Biochemist: The target is a MerR-family DNA-binding transcriptional regulator from Actinomycetes, and the binder is an antibody Fv.

Target: MLIGELSRRTGVSPRALRYYEEQGLLDVTRKANGYRTYSPDAATVVVRIRRLLDSGLNSDTIRKLLPCIHGDDPGVELCAEVDDLLRNEIRDIRAEIEELTRRHDALTQLLESSDAP

Starting design: VH: QVQLLQGGAGLLKPSETLSLTCAVYGGSLIGYIWSWIRQPPGKGLEWIGEINHSGNTKYNPSLESRISISVDTSKNQVFLRVRFVTAADTAVYFCSGDGLTSYDPGPEDIWGQGTMVTVSS VL: DIVMTQSPLSLPVTPGEPASISCRSSQSLLDSDGLNELVWYLQKPGQAPHLLIYLASNRVSGVPGRFSGSGSGTDFTLKISRVEVEDVGVYYCMQTLQTPFTFGQGTKLEIK

Computed backbone of the complex, before any changes:
């Protein structure tokens, strides 16, 4: 299928699809006229890439998961390797929340102790 | 929904360095390609350049020798620096994001509020 | 650089009447996939621009149906079938084929 059809099927812009190709996440073949063509399973792969990017995973991390992303099970959104990476990402996010909470509490306490008429 | 809040100094003397920030809320830097656009008072728009989350940039050749665009993924911020400013750099500066994860086949278009920068004579 | 030329630069319109804005590029905006890399923005007074049309003819979600884009190659048109008071502002076309991305001069739409 051409890039326009893939974009319509997935809701991902042609610019984003070209970006996925540039990052090594999406395979593409060129026609004789230079137009990009995609295999029938590309729509499933694009949806998986989009979800991983939207969850905060960078393209380098997603590239390490290519076997899972390009798997033959279009209905399954996660494999074990993705599961582990998501759990690690959630742990890192929790650590950031704790740090931001500490900063918020420290500033609040400082404001209360310095409250002058 | 992703929102952009701009900050930085608005009044400069000639030859100083313009430094602007664009803080991203409600989303990740990774999901977008980030751009800076400027608009001189009463005039049209000029694209300055863009950056992705990996730090890869493209600059307008007319400004390339004086500008840098960078990201800080830990603070979820995008930066613009313009060296050796002159009165010609007086403009409203916008940051903008083009979404890579949109559920709409069109570009996801988000803009900061704009920062007026004045370079005195 | 690709030069983008808009006409007219000033467009006074009576509410309820149609409006048409032309955008011409110094070279074809057809990309390597056969897509026209042209967008239309509206900048309302005191606001940042917002996207109306992408790939020459596709309306962004939430943009009223009275807006339509057409054209190919070097010649593009934005039409408003029945202008409303809320449509006031400056309309820009922009090419997205190659960097530096470039804008037309803008068309200021005003209510008579």
């Amino acid at each position: 299928m051409l890039i326009g059809e893939l974009s319509r099927r997935t809701g991902v812009s042609p610019r984003a699809l070209r970006y996925y190709e540039e990052q090594g996440l999406l395979d593409v073949t060129r026609k004789a006229n230079g137009y990009r063509t995609y295999s029938p399973d590309a729509a499933t792969v694009v949806v998986r890439i989009r979800r991983l990017l939207d969850s905060g995973l960078n393209s380098d991390t997603i590239r390490k998961l290519l076997p899972c992303i390009h798997g033959d099970d279009p209905g399954v959104e996660l494999c074990a390797e993705v599961d582990d990476l998501l759990r690690n990402e959630i742990r890192d996010i929790r650590a950031e929340i704790e740090e931001l909470t500490r900063r918020h509490d420290a500033l609040t306490q400082l404001l209360e102790s310095s409250d002058a008429p | 929904q992703v929102q952009l809040l701009q900050g930085g100094a608005g009044l400069l003397k000639p030859s100083e360095t313009l430094s602007l920030t664009c803080a991203v809320y409600g989303g990740s830097l990774i999901g977008y390609i980030w751009s800076w656009i400027r608009q001189p008072p009463g005039k049209g728009l000029e694209w300055i350049g863009e950056i992705n989350h990996s730090g890869n940039t493209k600059y307008n050749p007319s400004l390339e020798s004086r500008i840098s665009i960078s990201v800080d993924t830990s603070k979820n911020q995008v930066f613009l620096r313009v060296r050796f400013v002159t009165a010609a750099d007086t403009a409203v500066y916008f940051c903008s994001g083009d979404g890579l994860t949109s559920y709409d086949p069109g570009p996801e278009d988000i803009w900061g509020q704009g920062t007026m920068v004045t370079v005195s004579s | 650089d690709i030069v983008m030329t808009q006409s007219p630069l000033s467009l006074p319109v009576t509410p309820g009447e149609p409006a048409s804005i032309s955008c011409r590029s110094s070279q074809s905006l057809l990309d390597s996939d056969g897509l026209n890399e042209l967008v239309w923005y509206l900048q309302k007074p005191g606001q940042a621009p917002h996207l109306l049309i992408y790939l020459a003819s596709n309306r962004v979600s939430g943009v009223p149906g009275r807006f339509s884009g057409s054209g190919s190659g070097t010649d593009f048109t934005l039409k408003i079938s029945r202008v409303e008071v809320e449509d006031v502002g400056v309309y820009y076309c922009m090419q997205t084929l190659q960097t530096p991305f470039t804008f037309g001069q803008g068309t200021k739409l005003e209510i008579k």

Where is the site?

Structural biologist: It is a largely helical surface including Arg15, Arg18, Tyr19 and Arg50. All structures and binding outcomes here are computed predictions, not measurements. Binder residues carry VH or VL, numbered sequentially along each chain; unprefixed residues are the target's.

Biochemist: VH Ile33 rests against Arg15, and VH Tyr103 against Arg50. Is VH I33L/Y103A expected to increase affinity?

Structural biologist: No change is expected. The leucine meets Tyr19 instead, the alanine only grazes Gly11 and Arg50, and VH Asp104 loses its backbone bond to Gly11. The binder's tyrosine seems dispensable.

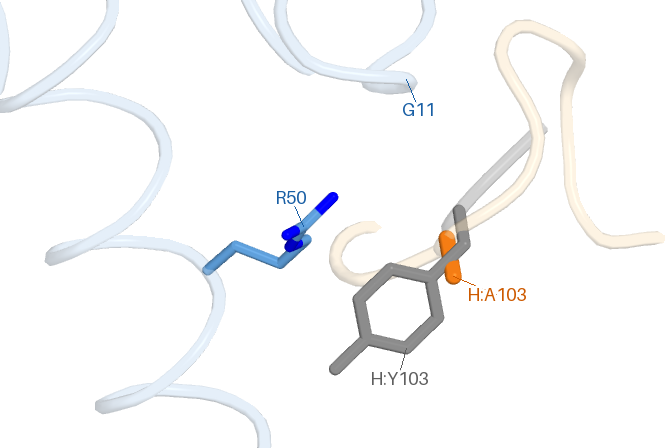
VH Y103A near Gly11 and Arg50, with the old side chain gray, the new orange and target residues blue. The close-ups each come from a single predicted structure, whose polar contacts are dashed; the text goes by what most predictions agree on, which may be fewer bonds.

Biochemist: VH Tyr103 contacts Arg50, VL Ser32 brushes Tyr35, and VL Asp33 salt-bridges Arg18 and Arg36. Will VH Y103N with VL S32L/D33A engage the target more strongly?

Structural biologist: No, less strongly, by prediction. No reliable pose emerges, but losing the aspartate's polar contacts may contribute.

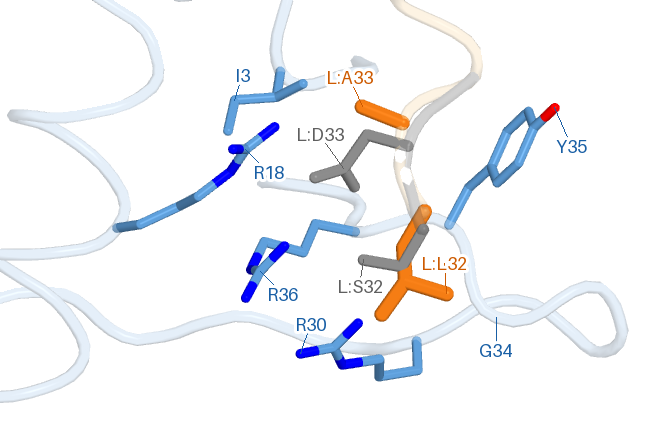
VL S32L/D33A overlaid on the earlier pose, near Arg18, Tyr35 and Arg36.

Biochemist: VL Leu35, in CDR-L1, lies against Ile3 and Pro14. Would VL L35Q be an upgrade?

Structural biologist: No, a predicted downgrade. Its placement is uncertain, but a polar amide probably suits that hydrophobic patch poorly.

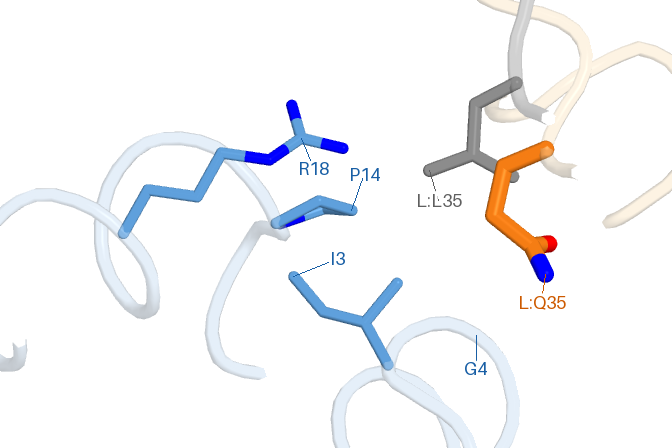
VL L35Q near Ile3 and Pro14.

Biochemist: VH Asp98 pairs with Arg15, VL Ser32 skims Tyr35, and VL Leu35 covers Pro14. Would you expect VH D98T with VL S32Y/L35S to destabilise the complex?

Structural biologist: Yes, destabilisation is predicted. The geometry is unresolved, though removing both a salt bridge and a hydrophobic contact could explain it.

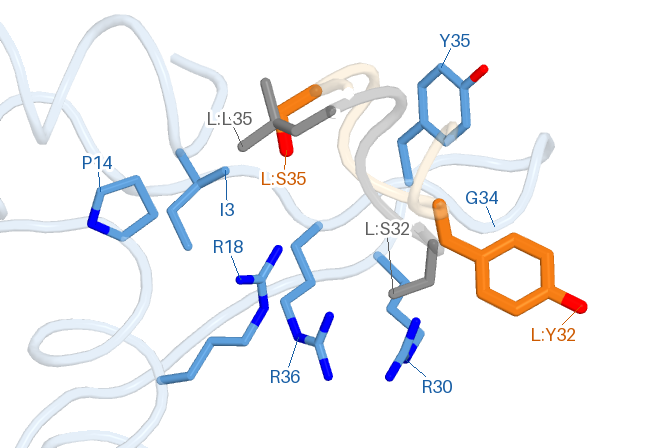
VL S32Y/L35S near Ile3, Pro14 and Tyr35.

Biochemist: VH His53, in CDR-H2, hydrogen-bonds Tyr19. Can VH H53D out-bind the running best?

Structural biologist: Yes, it is predicted to, and it becomes the running best. Aspartate keeps the Tyr19 bond, contacts Asn58, and bonds to Ser59's side chain and backbone. VH Asn52 and VH Ser54 gain hydrogen bonds to Tyr19 and Asp60, respectively. A compact acceptor apparently seats this loop better.

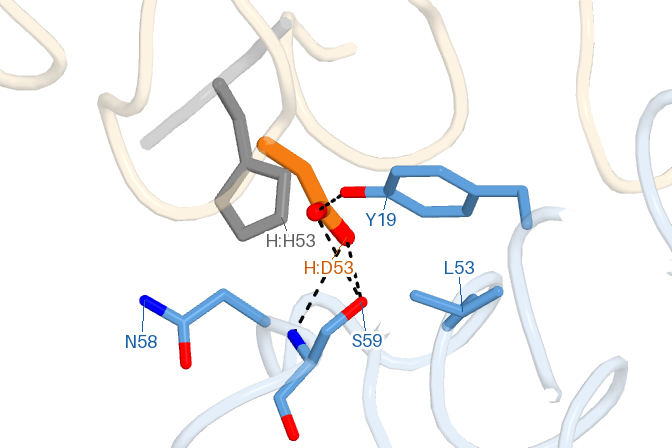
VH H53D near Tyr19, Asn58 and Ser59.

Biochemist: VH Ser54 now bonds to Asp60's side chain and backbone. Should VH S54Q increase affinity?

Structural biologist: No change is expected. Glutamine leans on Asp60 and bonds to Gln23 and Ser59 instead, plausibly an even trade.

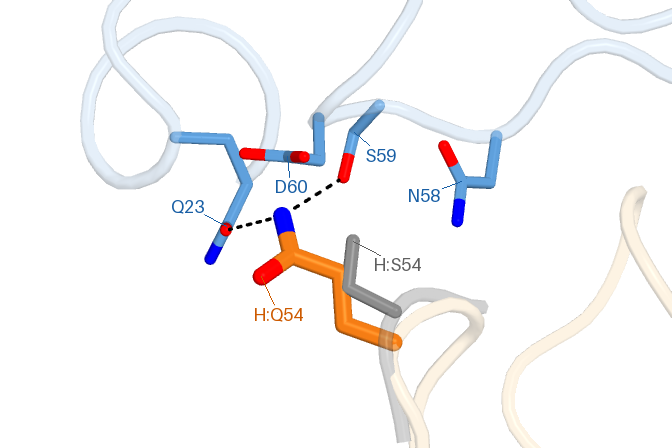
VH S54Q near Gln23, Ser59 and Asp60.

Biochemist: VH Ile33 touches Tyr19, VH Leu100 sits against Ala16 and Tyr19, and VH Tyr103 meets Arg50. Will VH I33T/L100F/Y103N engage more strongly?

Structural biologist: No, weaker binding is predicted, without a dependable pose. Disturbed packing around Tyr19 is possible, but no single replacement can be blamed.

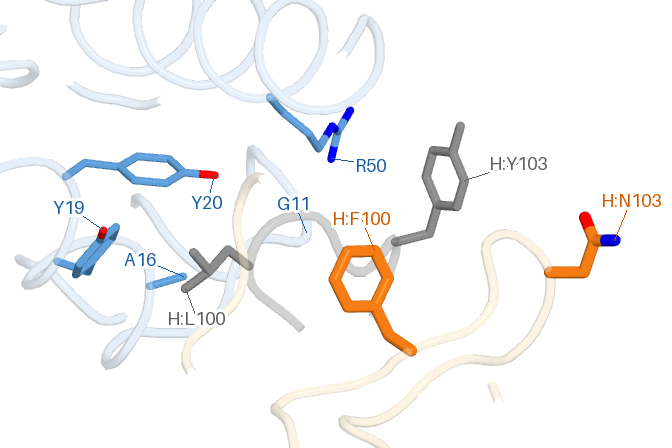
VH L100F/Y103N overlaid on the earlier pose, near Ala16, Tyr19 and Arg50.

Biochemist: In CDR-H3, VH Ser102 and VH Pro105 only skirt the Gly11 loop. Would VH S102M/P105K be an upgrade?

Structural biologist: No, a computed downgrade. The new side chains cannot be placed confidently, and the old contacts don't explain it.

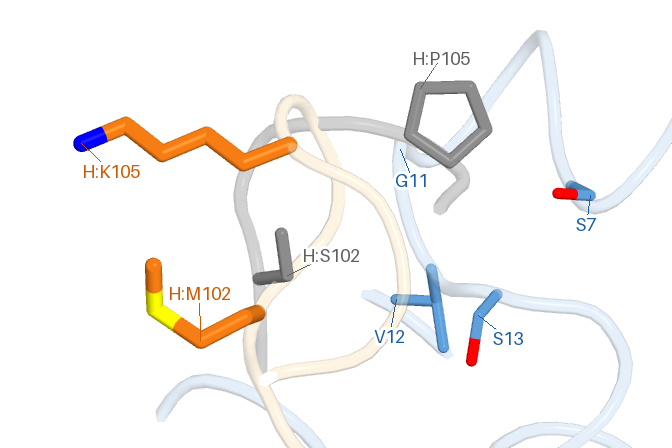
VH S102M/P105K near Ser7, Gly11 and Ser13.

Biochemist: VH Asn52 bonds to Tyr19, VL Asp33 pairs with Arg18 and Arg36, and VL Leu55 touches Pro14. Would VH N52Q with VL D33L/L55M destabilise the complex?

Structural biologist: Yes, severe destabilisation is predicted. The pose is uncertain; a greasy leucine beside two arginines is one suspect.

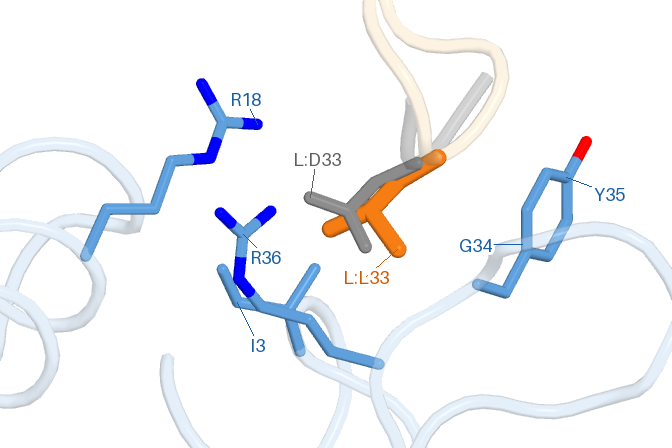
VL D33L overlaid on the earlier pose, near Arg18 and Arg36.

Biochemist: VH Leu100 contacts Ala16 and Tyr19, and VL Leu35 contacts Pro14. Can VH L100Q with VL L35W out-bind the running best?

Structural biologist: No, it is predicted to fall far short. Without a trustworthy pose, I can only suggest that glutamine is too polar or tryptophan too bulky.

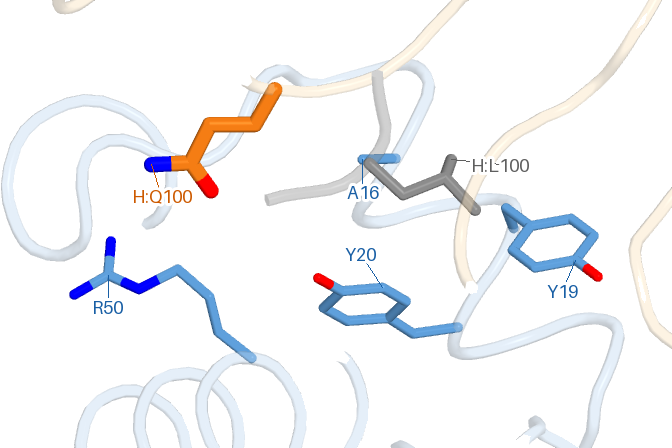
VH L100Q overlaid on the earlier pose, near Ala16, Tyr19 and Tyr20.

Biochemist: VH Asn52 bonds to Tyr19, while VH Asp98 salt-bridges Arg15, which VL Phe101 grazes. Is VH N52Q/D98E with VL F101W expected to increase affinity?

Structural biologist: No change is expected. Glutamine touches Tyr19 without bonding, tryptophan stays marginal, and VH Ser54 loses a bond to Asp60. Glutamate keeps the salt bridge and adds packing, perhaps compensating.

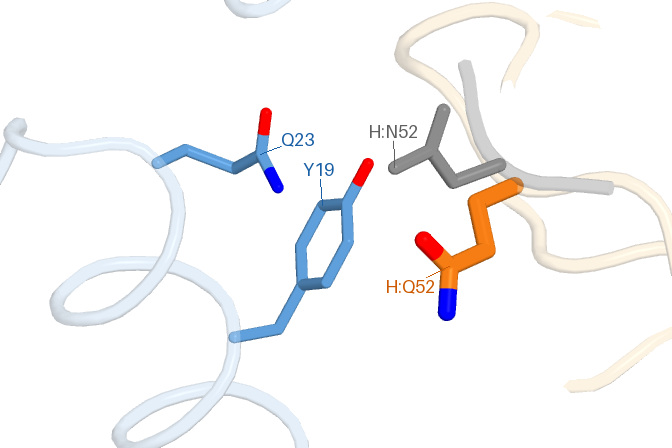
VH N52Q near Tyr19 and Gln23.

Biochemist: VH Ser54 bonds to Asp60, while VH Ser102 and VH Asp104 hardly reach Gly11. Will VH S54G/S102R/D104E engage more strongly?

Structural biologist: No, less strongly, as modelled. The longer side chains find little to hold, glycine drops the Asp60 bonds, and VH Asn52 loses its Tyr19 bond. A loosened CDR-H2 may be responsible.

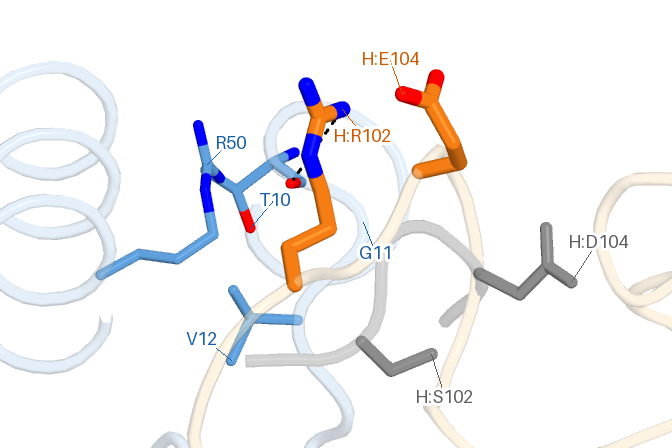
VH S102R/D104E near Gly11, Val12 and Arg50.

Biochemist: VH Ser54 holds Asp60, and VL Gly34 brushes Tyr35. Suppose we swap in VH S54A with VL G34L. An upgrade?

Structural biologist: No, a predicted downgrade. Leucine settles against Tyr35, but alanine's side chain cannot hydrogen-bond Asp60, which probably costs more.

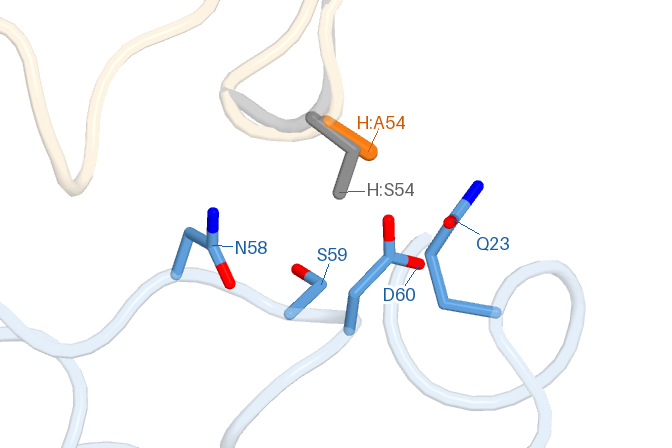
VH S54A near Gln23 and Asp60.

Biochemist: VH Ser54 bonds to Asp60, VH Asp104 skims Gly11, and VL Asn36 has no consistent contact. Would VH S54Q/D104N with VL N36L destabilise the complex?

Structural biologist: No, predicted stability stays about the same. Glutamine bonds to Ser59, asparagine's backbone bonds to Gly11, and leucine remains unengaged. The new bonds may just offset those lost at Asp60.

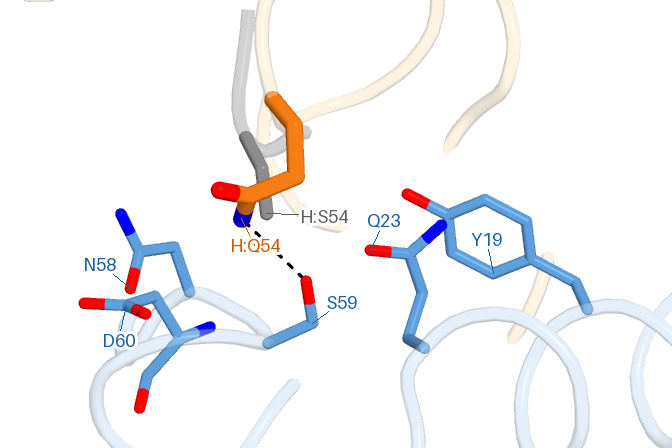
VH S54Q near Tyr19, Ser59 and Asp60.

Biochemist: With VH Ser54 on Asp60 and VH Tyr103 against Arg50, can VH S54N/Y103R out-bind the running best?

Structural biologist: Yes, by prediction, and both replacements carry forward. Asparagine keeps both Asp60 bonds and adds others to Gln23 and Ser59's backbone. Arginine lies against Arg50 despite their like charges. The richer bonding may explain the gain, though neither replacement is tested alone.

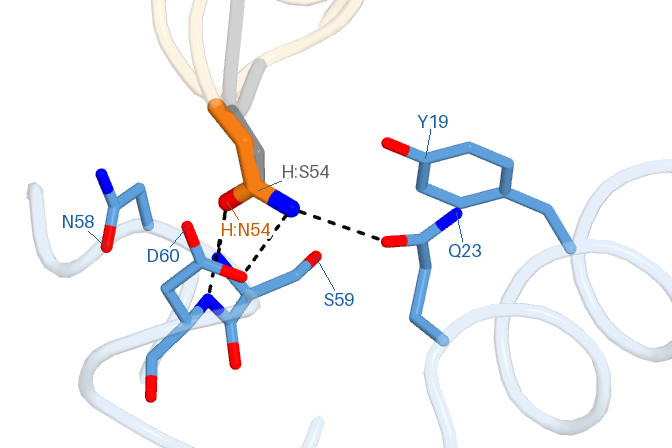
VH S54N near Gln23, Ser59 and Asp60.

Biochemist: VH Pro105 grazes Ser7 and Gly11, VL Ser32 now bonds to Arg30 and Arg36, and VL Thr96 hardly meets Arg15. Should VH P105N with VL S32L/T96W increase affinity?

Structural biologist: Yes, an increase is expected, making this candidate the running best. Asparagine rests on Ser7 and bonds backbone-to-backbone with Gly11, while VH Ser102 gains bonds to Gly11, Ser13 and Arg50. Tryptophan lies against Arg15 and bonds to it through its own backbone. Together these probably outweigh the bonds leucine gives up.

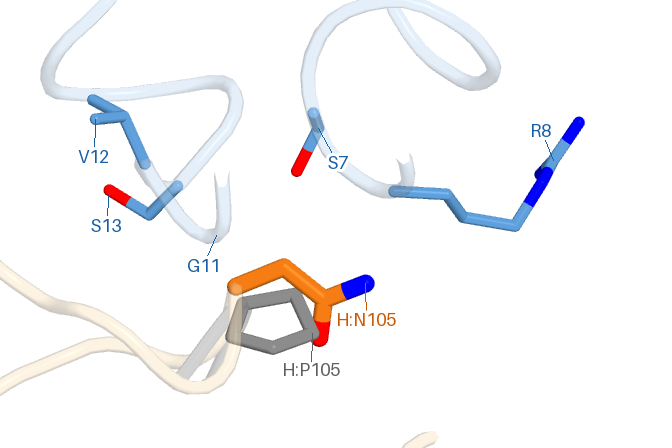
VH P105N near Ser7, Gly11 and Ser13.

Biochemist: VL Asp33 touches Ile3 and holds Arg36 by a salt bridge and a backbone bond. Will VL D33Q engage more strongly?

Structural biologist: No, about as strongly, by prediction. Glutamine keeps the packing and bonds to Tyr38, so a neutral polar residue may suffice.

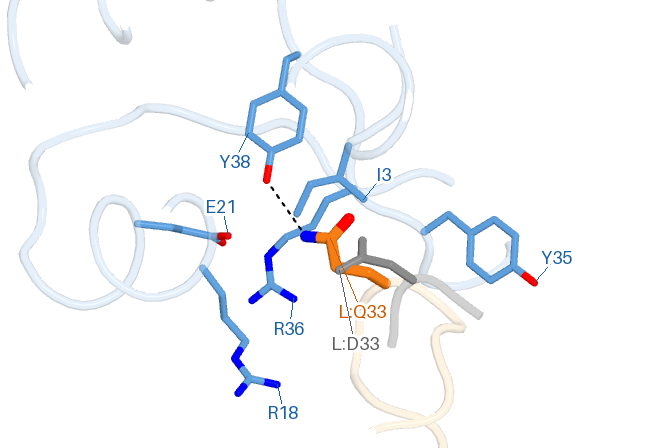
VL D33Q near Ile3, Arg36 and Tyr38.

Biochemist: Which candidate is best overall?

Structural biologist: The one carrying VH H53D/S54N/Y103R/P105N and VL S32L/T96W. It is predicted to bind far better than the start, with moderate confidence in its interface.

Final design: VH: QVQLLQGGAGLLKPSETLSLTCAVYGGSLIGYIWSWIRQPPGKGLEWIGEINDNGNTKYNPSLESRISISVDTSKNQVFLRVRFVTAADTAVYFCSGDGLTSRDNGPEDIWGQGTMVTVSS VL: DIVMTQSPLSLPVTPGEPASISCRSSQSLLDLDGLNELVWYLQKPGQAPHLLIYLASNRVSGVPGRFSGSGSGTDFTLKISRVEVEDVGVYYCMQWLQTPFTFGQGTKLEIK

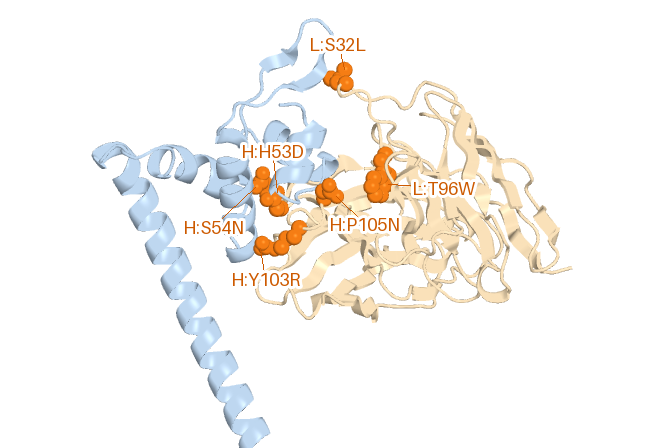
The final complex, with the target pale blue, the binder pale orange and changed side chains as orange spheres.

Biochemist: What does this target want from a binder?

Structural biologist: The predictions favor short hydrogen-bonding residues, VH Asp53 and VH Asn54, facing Tyr19, Gln23, Ser59 and Asp60. They favor keeping acids opposite arginines: VH Asp98 for Arg15, and VL Asp31 and VL Glu37 for Arg18. CDR-H3 backbone bonds to Gly11 and VL Trp96 against Arg15 look useful, though their separate contributions are unknown.

They also favor retaining VL Leu35 and, less certainly, VH Leu100. Judging from combined replacements, they disfavor glycine or alanine at VH position 54 and nonpolar side chains at VL position 33.